Q: The target is a four-helix bundle protein from Rubinisphaera, possibly one domain of a larger chain, and the binder is a nanobody.

Target sequence: MRVIRLVSAMSDDMVSHVIKKQLLRSGTSVAANFREASRARSDAEFISKLGIVEQELDETLLWFELIVESKLIPHDRISELMKEADELLSIVVSAVIATKKRMK

Starting nanobody: EVQLVESGGGLVQPGGSLRLSCTTSTSIFDIFILGWYRQAPGKQRELVASIWANGVTNYADSMKGRFTISRDNARNTVFLEMNNLTTEDTAVYYCNALRMGPGFSLETYWGQGTQVTVSS

In silico complex, binder last:
């Protein structure tokens, strides 16, 4: 809901429209691929899906940074979302490392 | 909307053992990751252990071999077995859950915490 709520609060001008579309796509892709990873039936599938999650989290952070640089929304509304994205990245990296260790 | 209730904390002597429990208000099949974090006074909250819905576990290096995370799907409960405790394990231990919320959001939930004190 948080990415969708942020997008809904943004204005309807052309610049905001581009950023809103991209942010909605990358944010929903994070959730979808995270769900797939949590249900993976093999270590290879788990790592593959978490790789996609990592890529989409990096892209989501890019769109947050562009919002901040463009002053489209006050920084403090975005900063908590950026922190959550960083925390999710740490979880993904830790899970990949642990899984690769177990696979050796 | 997910409520997490921790229990099993208390006072224990060095070298002792405790088993922490966390009961969730929703089926743990709907939760992607369940985990235990701890926070000692004046320190940052740190990961202790986590378990994914598919059974993958992750442990902080300092807990390796002493702590075990497990889950009971029928009781919607995640456990942390802590063995060979030292005074450095004294902290508030928090249960944590990650799930998909409405509108494809990832949401995290925290319990209120349970105190673990290791002292002679």
């Amino acid at each position: 809901m948080r990415v969708i709520r942020l997008v809904s609060a943004m204005s309807d001008d052309m610049v905001s429209h581009v950023i809103k579309k991209q942010l909605l796509r990358s944010g929903t892709s994070v959730a979808a691929n995270f769900r797939e990873a949590s249900r993976a039936r093999s270590d290879a599938e788990f790592i593959s899906k978490l790789g996609i999650v990592e890529q989409e989290l990096d892209e989501t952070l890019l769109w947050f940074e562009l919002i901040v640089e463009s002053k489209l929304i006050p920084h403090d509304r975005i900063s908590e979302l950026m922190k959550e994205a960083d925390e999710l990245l740490s979880i993904v990296v830790s899970a990949v490392i642990a899984t690769k260790k177990r696979m050796k | 909307e997910v409520q997490l209730v921790e229990s099993g904390g208390g006072l224990v002597q060095p070298g002792g053992s405790l088993r922490l429990s966390c009961t969730t208000s929703t089926s743990i099949f709907d939760i992607f990751i369940l985990g235990w974090y701890r926070q000692a006074p004046g320190k940052q909250r740190e990961l202790v252990a986590s378990i994914w819905a598919n059974g993958v576990t992750n442990y902080a290096d300092s807990m390796k071999g002493r702590f075990t995370i497990s889950r009971d799907n029928a009781r919607n409960t995640v456990f942390l077995e802590m063995n060979n405790l030292t005074t450095e394990d004294t902290a508030v231990y928090y249960c944590n859950a990650l799930r998909m919320g409405p509108g494809f959001s990832l949401e995290t939930y925290w319990g209120q915490g349970t105190q673990v004190t290791v002292s002679s």

Where is the site?

A: It is mostly helical, taking in target residues 27 to 50 and 83 to 102, with a short loop around 40 to 42. The starting nanobody meets it with all three CDR loops. Numbering is sequential along each chain, not by an antibody scheme. Every structure and binding effect here is a computer prediction rather than a measurement.

Q: What does I33V/F104G do in the first trial?

A: It is predicted to improve binding and becomes the incumbent. In CDR1, V33 keeps isoleucine's contact with target F34. In CDR3, F104 lay against target T28, which glycine only grazes. CDR2 gains contacts, including binder W52 against target I91. Less bulk may let the loops settle closer, though neither substitution is isolated.

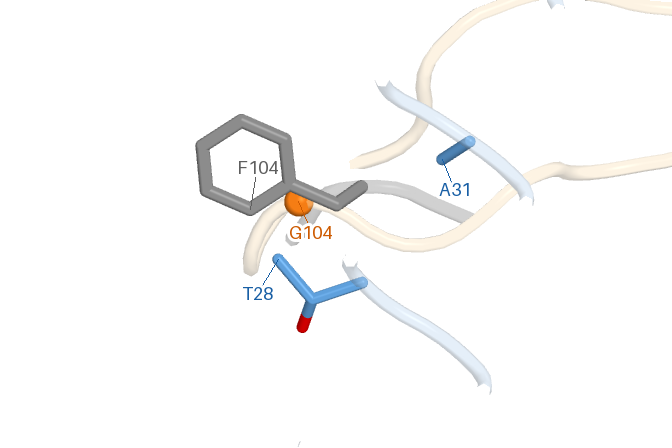
F104G near target T28 and A31, with the old side chain gray, the new one orange and target residues blue. Only one of the repeated predictions is pictured each time, with dashes for its possible hydrogen bonds; the description keeps to bonds found in a majority of the models.

Q: And N96Q/L106S, both in CDR3?

A: That pair is predicted to impair binding severely, and no reliable pose emerges. Binder N96 hardly reached target I91, but L106 sat against target A31, F34 and L88. A small, polar serine probably covers that hydrophobic patch poorly.

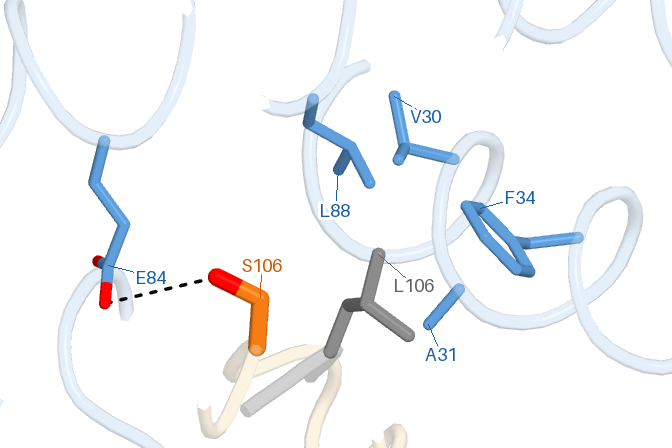
L106S beside target V30, A31, F34 and L88.

Q: How does A53R/V56P/S105V fare?

A: Predicted binding is essentially unchanged, so the incumbent stays. Binder R53 hydrogen-bonds to target S38 but nears the like-charged target R39. Proline keeps valine's contact with target F46, and binder V105 rests on target G27 and T28, where serine made little contact. Gains and costs may cancel.

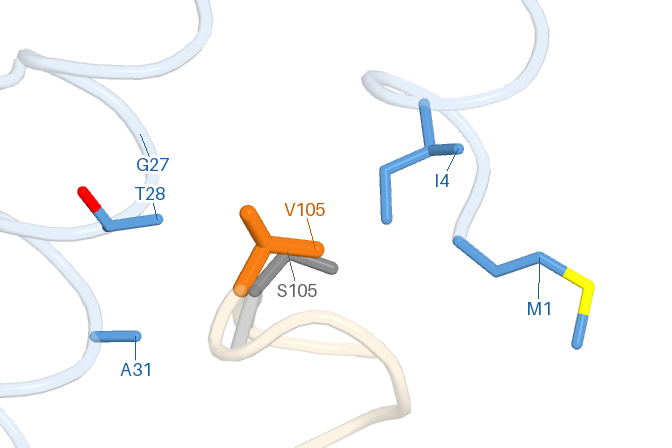
S105V near target G27, T28 and A31.

Q: What about A53H/Y59N in CDR2?

A: It underperforms badly in silico. Histidine keeps alanine's contact with target S38 and adds a hydrogen bond to its backbone, while binder position 59 loses a faint touch on target S94. Binder F32, V33 and W52 lose contact with target R35, F34 and S38 respectively, suggesting that the new bond comes with a poorer overall fit.

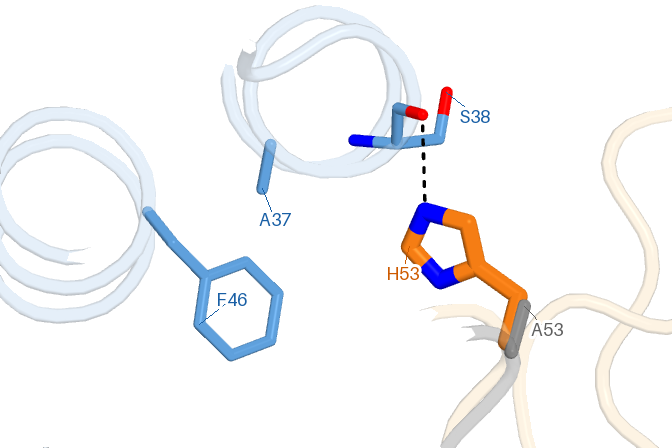
A53H near target A37, S38 and F46, with the old binder laid onto the new pose.

Q: What happens with F32R/N58V?

A: It is predicted to diminish binding sharply. Binder F32 lay across target F34, R35 and S38. Arginine still reaches F34 and S38 but brings a positive charge close to R35, a plausible repulsion. Binder V58 keeps asparagine's contacts with target A95 and A98 and adds S94, yet binder W52, A53 and M100 all lose contacts.

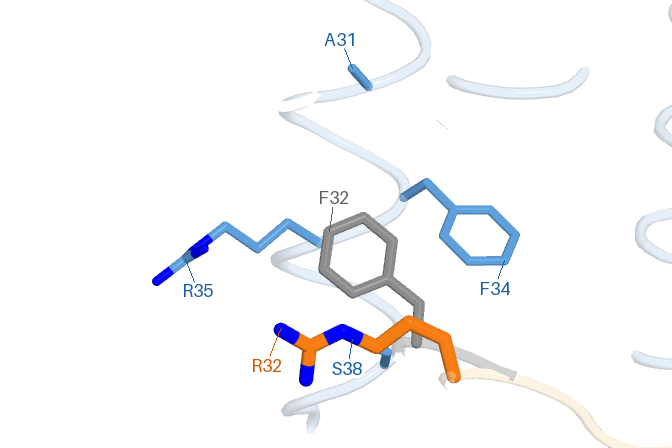
F32R beside target F34, R35 and S38.

Q: And L106F/T108D?

A: Binding is predicted to be greatly impaired, with no dependable pose. Phenylalanine may be too bulky for leucine's place against target A31, F34 and L88. Aspartate also puts a negative charge where threonine skimmed the acidic target E84. Either could be responsible.

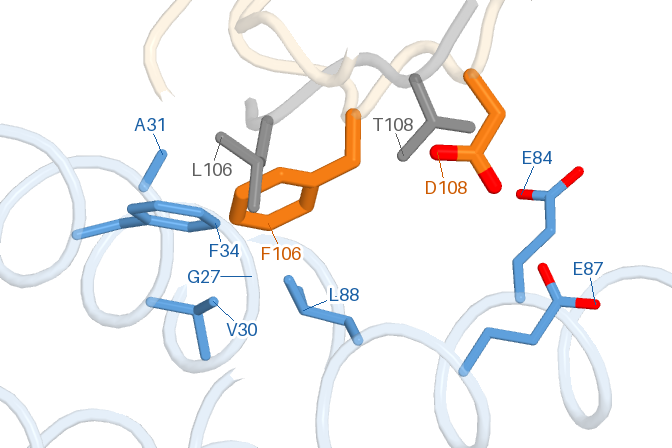
L106F and T108D near target A31, F34, E84 and L88.

Q: How does N54H/N58I compare?

A: In silico, it underperforms by a wide margin. Binder N54 hydrogen-bonded to the backbone of target A37 and A40, near a helix end. Histidine loses those bonds, although it bonds to target S38 and touches F46. Binder I58 keeps the contacts with target A95 and A98. Asparagine's compact amide may suit that exposed backbone better than a ring.

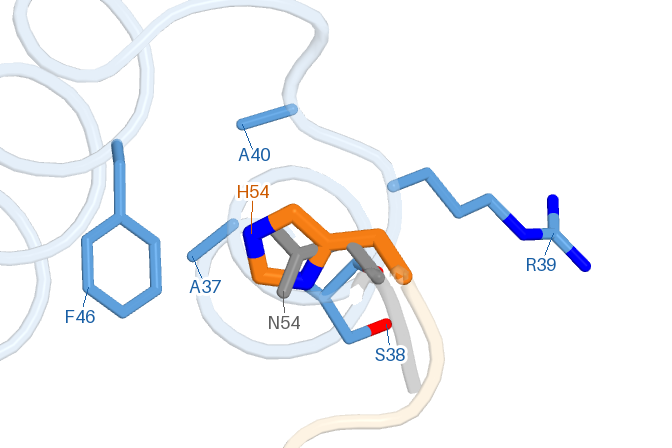
N54H among target A37, S38, A40 and F46.

Q: What comes of A53S/T108D?

A: This too is predicted to impair binding severely, leaving no trustworthy pose. Serine is a modest change from the alanine against target S38. Both variants carrying T108D lose their pose, which points to repulsion from target E84 without proving it.

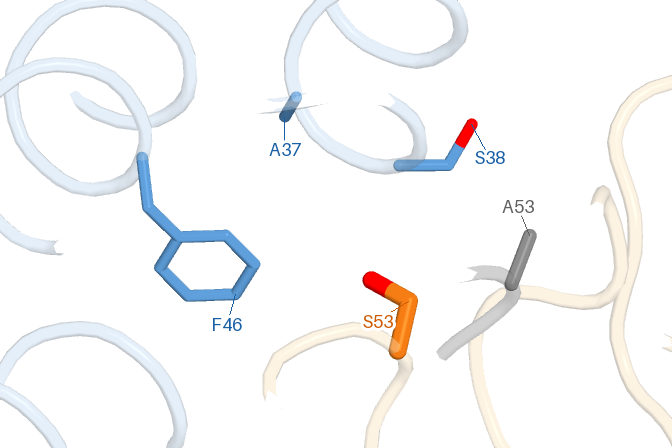
A53S near target A37, S38 and F46.

Q: And F32Y/N54D/G104T?

A: The trio is predicted to diminish binding drastically, and the complex cannot be placed with confidence. Aspartate lacks the amide hydrogens that binder N54 can donate to the target backbone. Tyrosine adds a hydroxyl near target R35, and threonine restores bulk near target T28. Their shares cannot be separated.

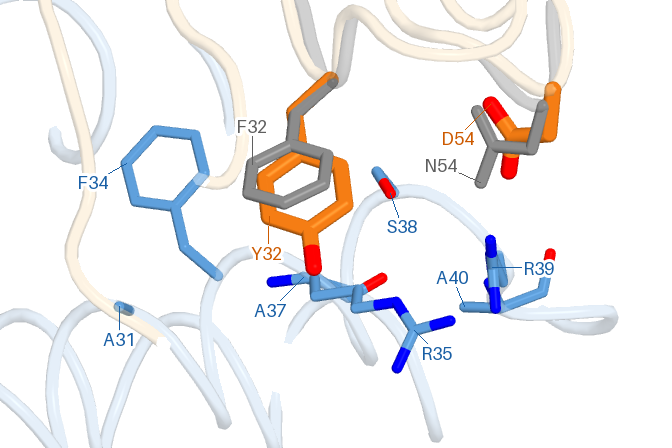
N54D and F32Y near target F34, R35, A37, S38 and A40, with the variant laid onto the earlier pose.

Q: What does F32Y/S105R/T108I do?

A: It underperforms the incumbent in silico. Binder Y32 keeps target R35 and S38 but loses F34. R105 reaches the target's N-terminus, close to the like-charged R2 and R5, and I108 turns a faint touch on target E84 and L88 into packing. Lost aromatic contact and charge repulsion may outweigh that gain.

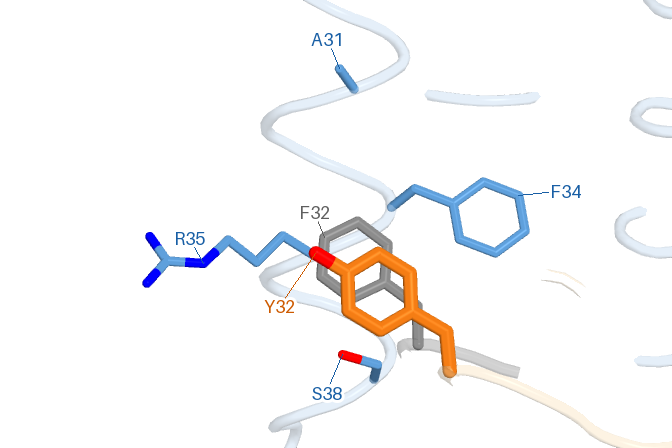
F32Y beside target F34, R35 and S38.

Q: How about V56R/N96I?

A: The pair is predicted to boost binding and becomes the incumbent. Binder V56 simply rested on target F46. Arginine keeps that contact, forms a salt bridge with target D43 and hydrogen-bonds to the backbone of target A40 and S42, despite the nearby target R102. Binder I96, like asparagine, only brushes target I91, so the long, charged arginine is the likelier contributor.

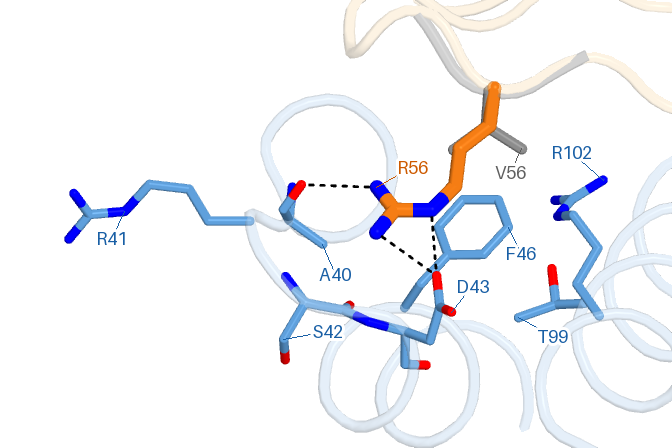
V56R among target A40, S42, D43, F46 and R102.

Q: What happens with L98S/L106Q/T108K?

A: Predicted binding is heavily impaired, and no credible pose remains. The two binder leucines together covered target A31, F34, L88 and I91, and polar replacements probably leave that surface poorly matched. Lysine also replaces T108, which hydrogen-bonds to target E84 in this incumbent.

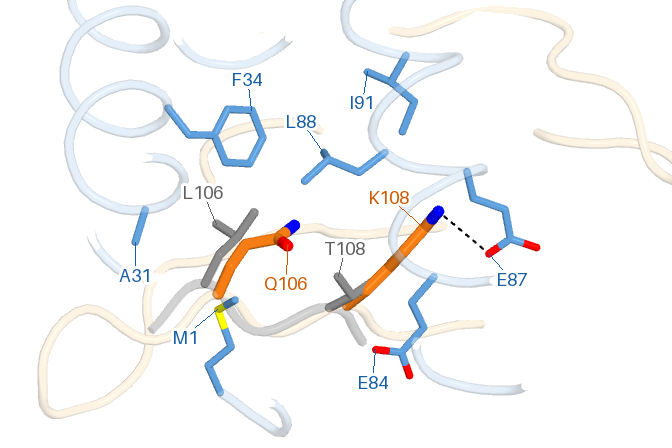
L106Q and T108K near target A31, F34, E84 and L88.

Q: And A53G/M100E?

A: It is predicted to diminish binding. Binder position 53 now only grazes target S38, whether alanine or glycine. M100 lay against target A31 and R35, and glutamate trades that packing for a salt bridge with R35. The charge pair may not repay the lost nonpolar contact.

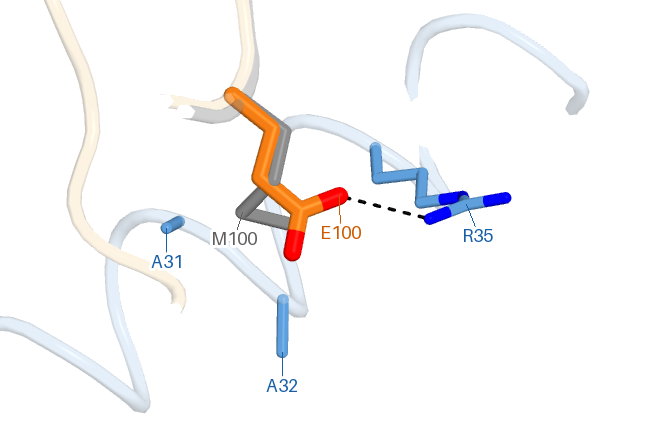
M100E near target A31, A32 and R35.

Q: How does F32L/T108S fare?

A: This variant underperforms in silico. Leucine still touches target F34, R35 and S38, though with no flat ring to lay across them. Serine here loses threonine's hydrogen bond to target E84, and binder L98 slips off target I91.

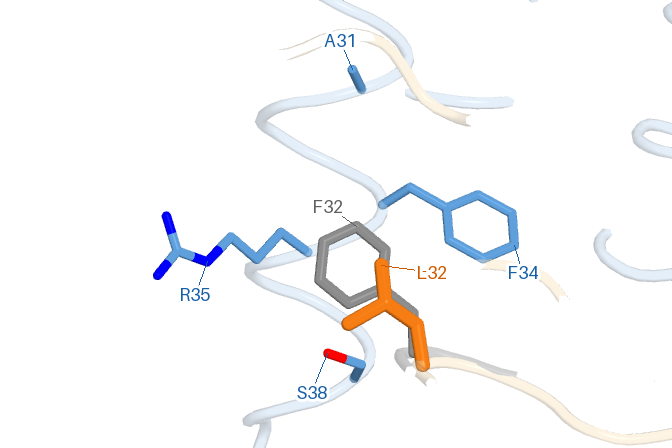
F32L beside target F34, R35 and S38.

Q: What about F32L/G103S/S105A?

A: It is predicted to impair binding. Leucine again keeps the target neighbours of F32, while binder positions 103 and 105 give up only marginal contacts around target M1, I4 and T28. The contacts do not clearly explain the decline.

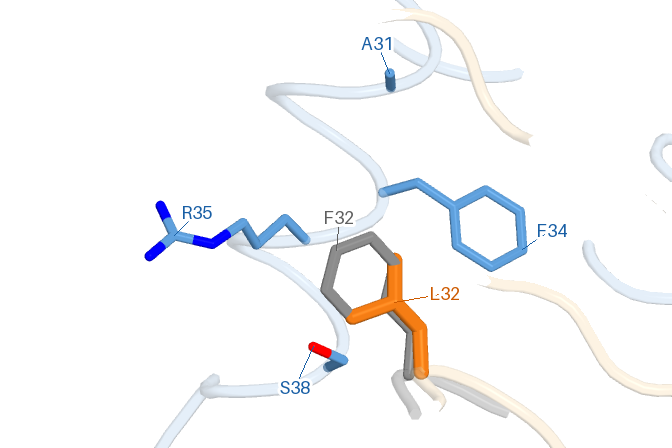
F32L near target A31, F34, R35 and S38.

Q: And F32L/A53G?

A: Binding is again predicted to diminish. Binder L32 loses target F34 this time, and G53 remains at the edge of target S38. All three F32L variants underperform, suggesting that this surface prefers phenylalanine, although the substitution never appears alone.

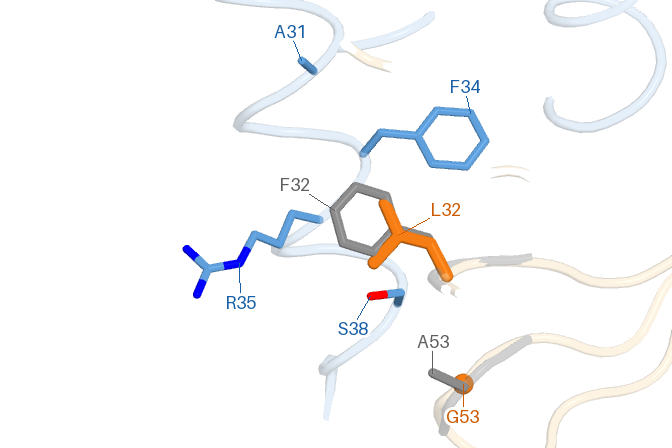
F32L and A53G near target F34, R35 and S38.

Q: What does A53F/I96R/L106A do?

A: It underperforms severely in silico, with no reliable pose. Alanine removes most of the leucine side chain that met target A31, F34 and L88. Phenylalanine may crowd target S38, and arginine brings charge near the hydrophobic target I91. Any of these could matter.

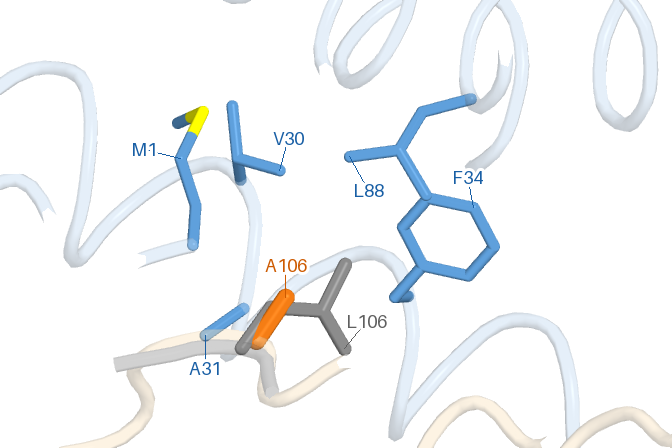
L106A near target A31, F34 and L88, with the variant laid onto the earlier pose.

Q: How about M100F/G104Q?

A: The pair is predicted to impair binding greatly. Binder F100 adds target F34 to methionine's contacts, and Q104 hydrogen-bonds to target R35, where glycine made little contact with anything. But binder F32 loses target R35, V33 loses F34 and W52 loses A37. The added bulk in CDR3 seems to displace the other loops.

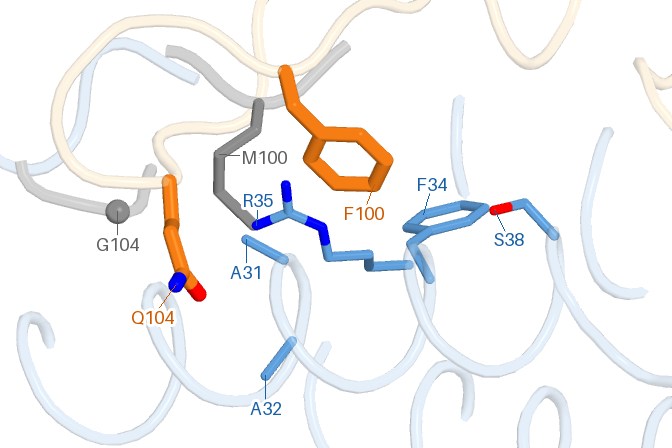
M100F and G104Q near target A31, F34 and R35.

Q: And A53G/L98V/T108S?

A: It outperforms the incumbent in silico and replaces it. Binder V98 keeps leucine's contacts with target F34 and L88 but gives up I91, which binder V33 now meets. S108 hydrogen-bonds to target E84 through both backbone and side chain, where threonine used only its side chain. G53 still just skims target S38. A53G and T108S also appear in underperforming variants, so the benefit may come from L98V or from the combination.

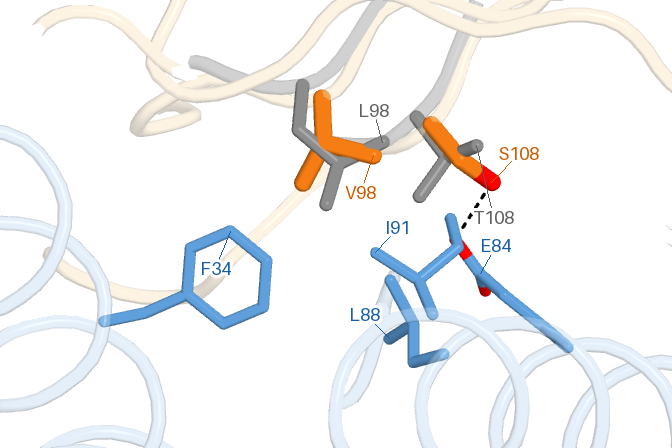
L98V and T108S near target F34, E84, L88 and I91.

Q: Which design is best overall?

A: That one, carrying I33V/A53G/V56R/N96I/L98V/F104G/T108S. It far outperforms the starting nanobody in silico, and its interface is modelled with confidence.

Final sequence: EVQLVESGGGLVQPGGSLRLSCTTSTSIFDIFVLGWYRQAPGKQRELVASIWGNGRTNYADSMKGRFTISRDNARNTVFLEMNNLTTEDTAVYYCIAVRMGPGGSLESYWGQGTQVTVSS

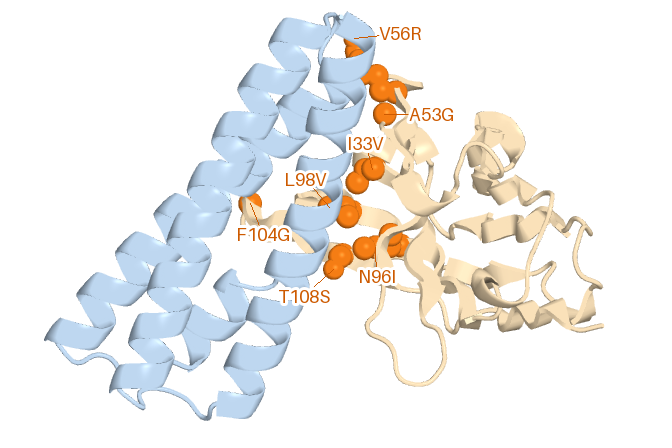
The whole final complex, with the target pale blue, the binder pale orange and side chains that differ from the start as orange spheres.

Q: What does this target want from a binder?

A: The predictions favor hydrophobic cover for target F34, L88 and I91 and their neighbours. That means phenylalanine at binder position 32, tryptophan at 52, valines at 33 and 98, methionine at 100 and leucine at 106. W52 is never varied, so its case rests on its contacts. Every variant replacing L106 loses its pose, though each also carries other substitutions.

Around that core, they favor binder N54 for the target backbone at A37 to A40, R56 for target D43 and F46, and a small hydroxyl side chain at 108 for target E84. The framework adds modelled salt bridges, from binder R45 to target E87 and from binder D61 to target K101. Binder positions 53 and 104 fare best as glycine in the combinations tried.

The predictions disfavor polar replacements in the hydrophobic core, positive charge at binder position 32 beside target R35, negative charge at 108 beside target E84, and extra bulk in CDR3 that gains a local contact at the expense of the other loops.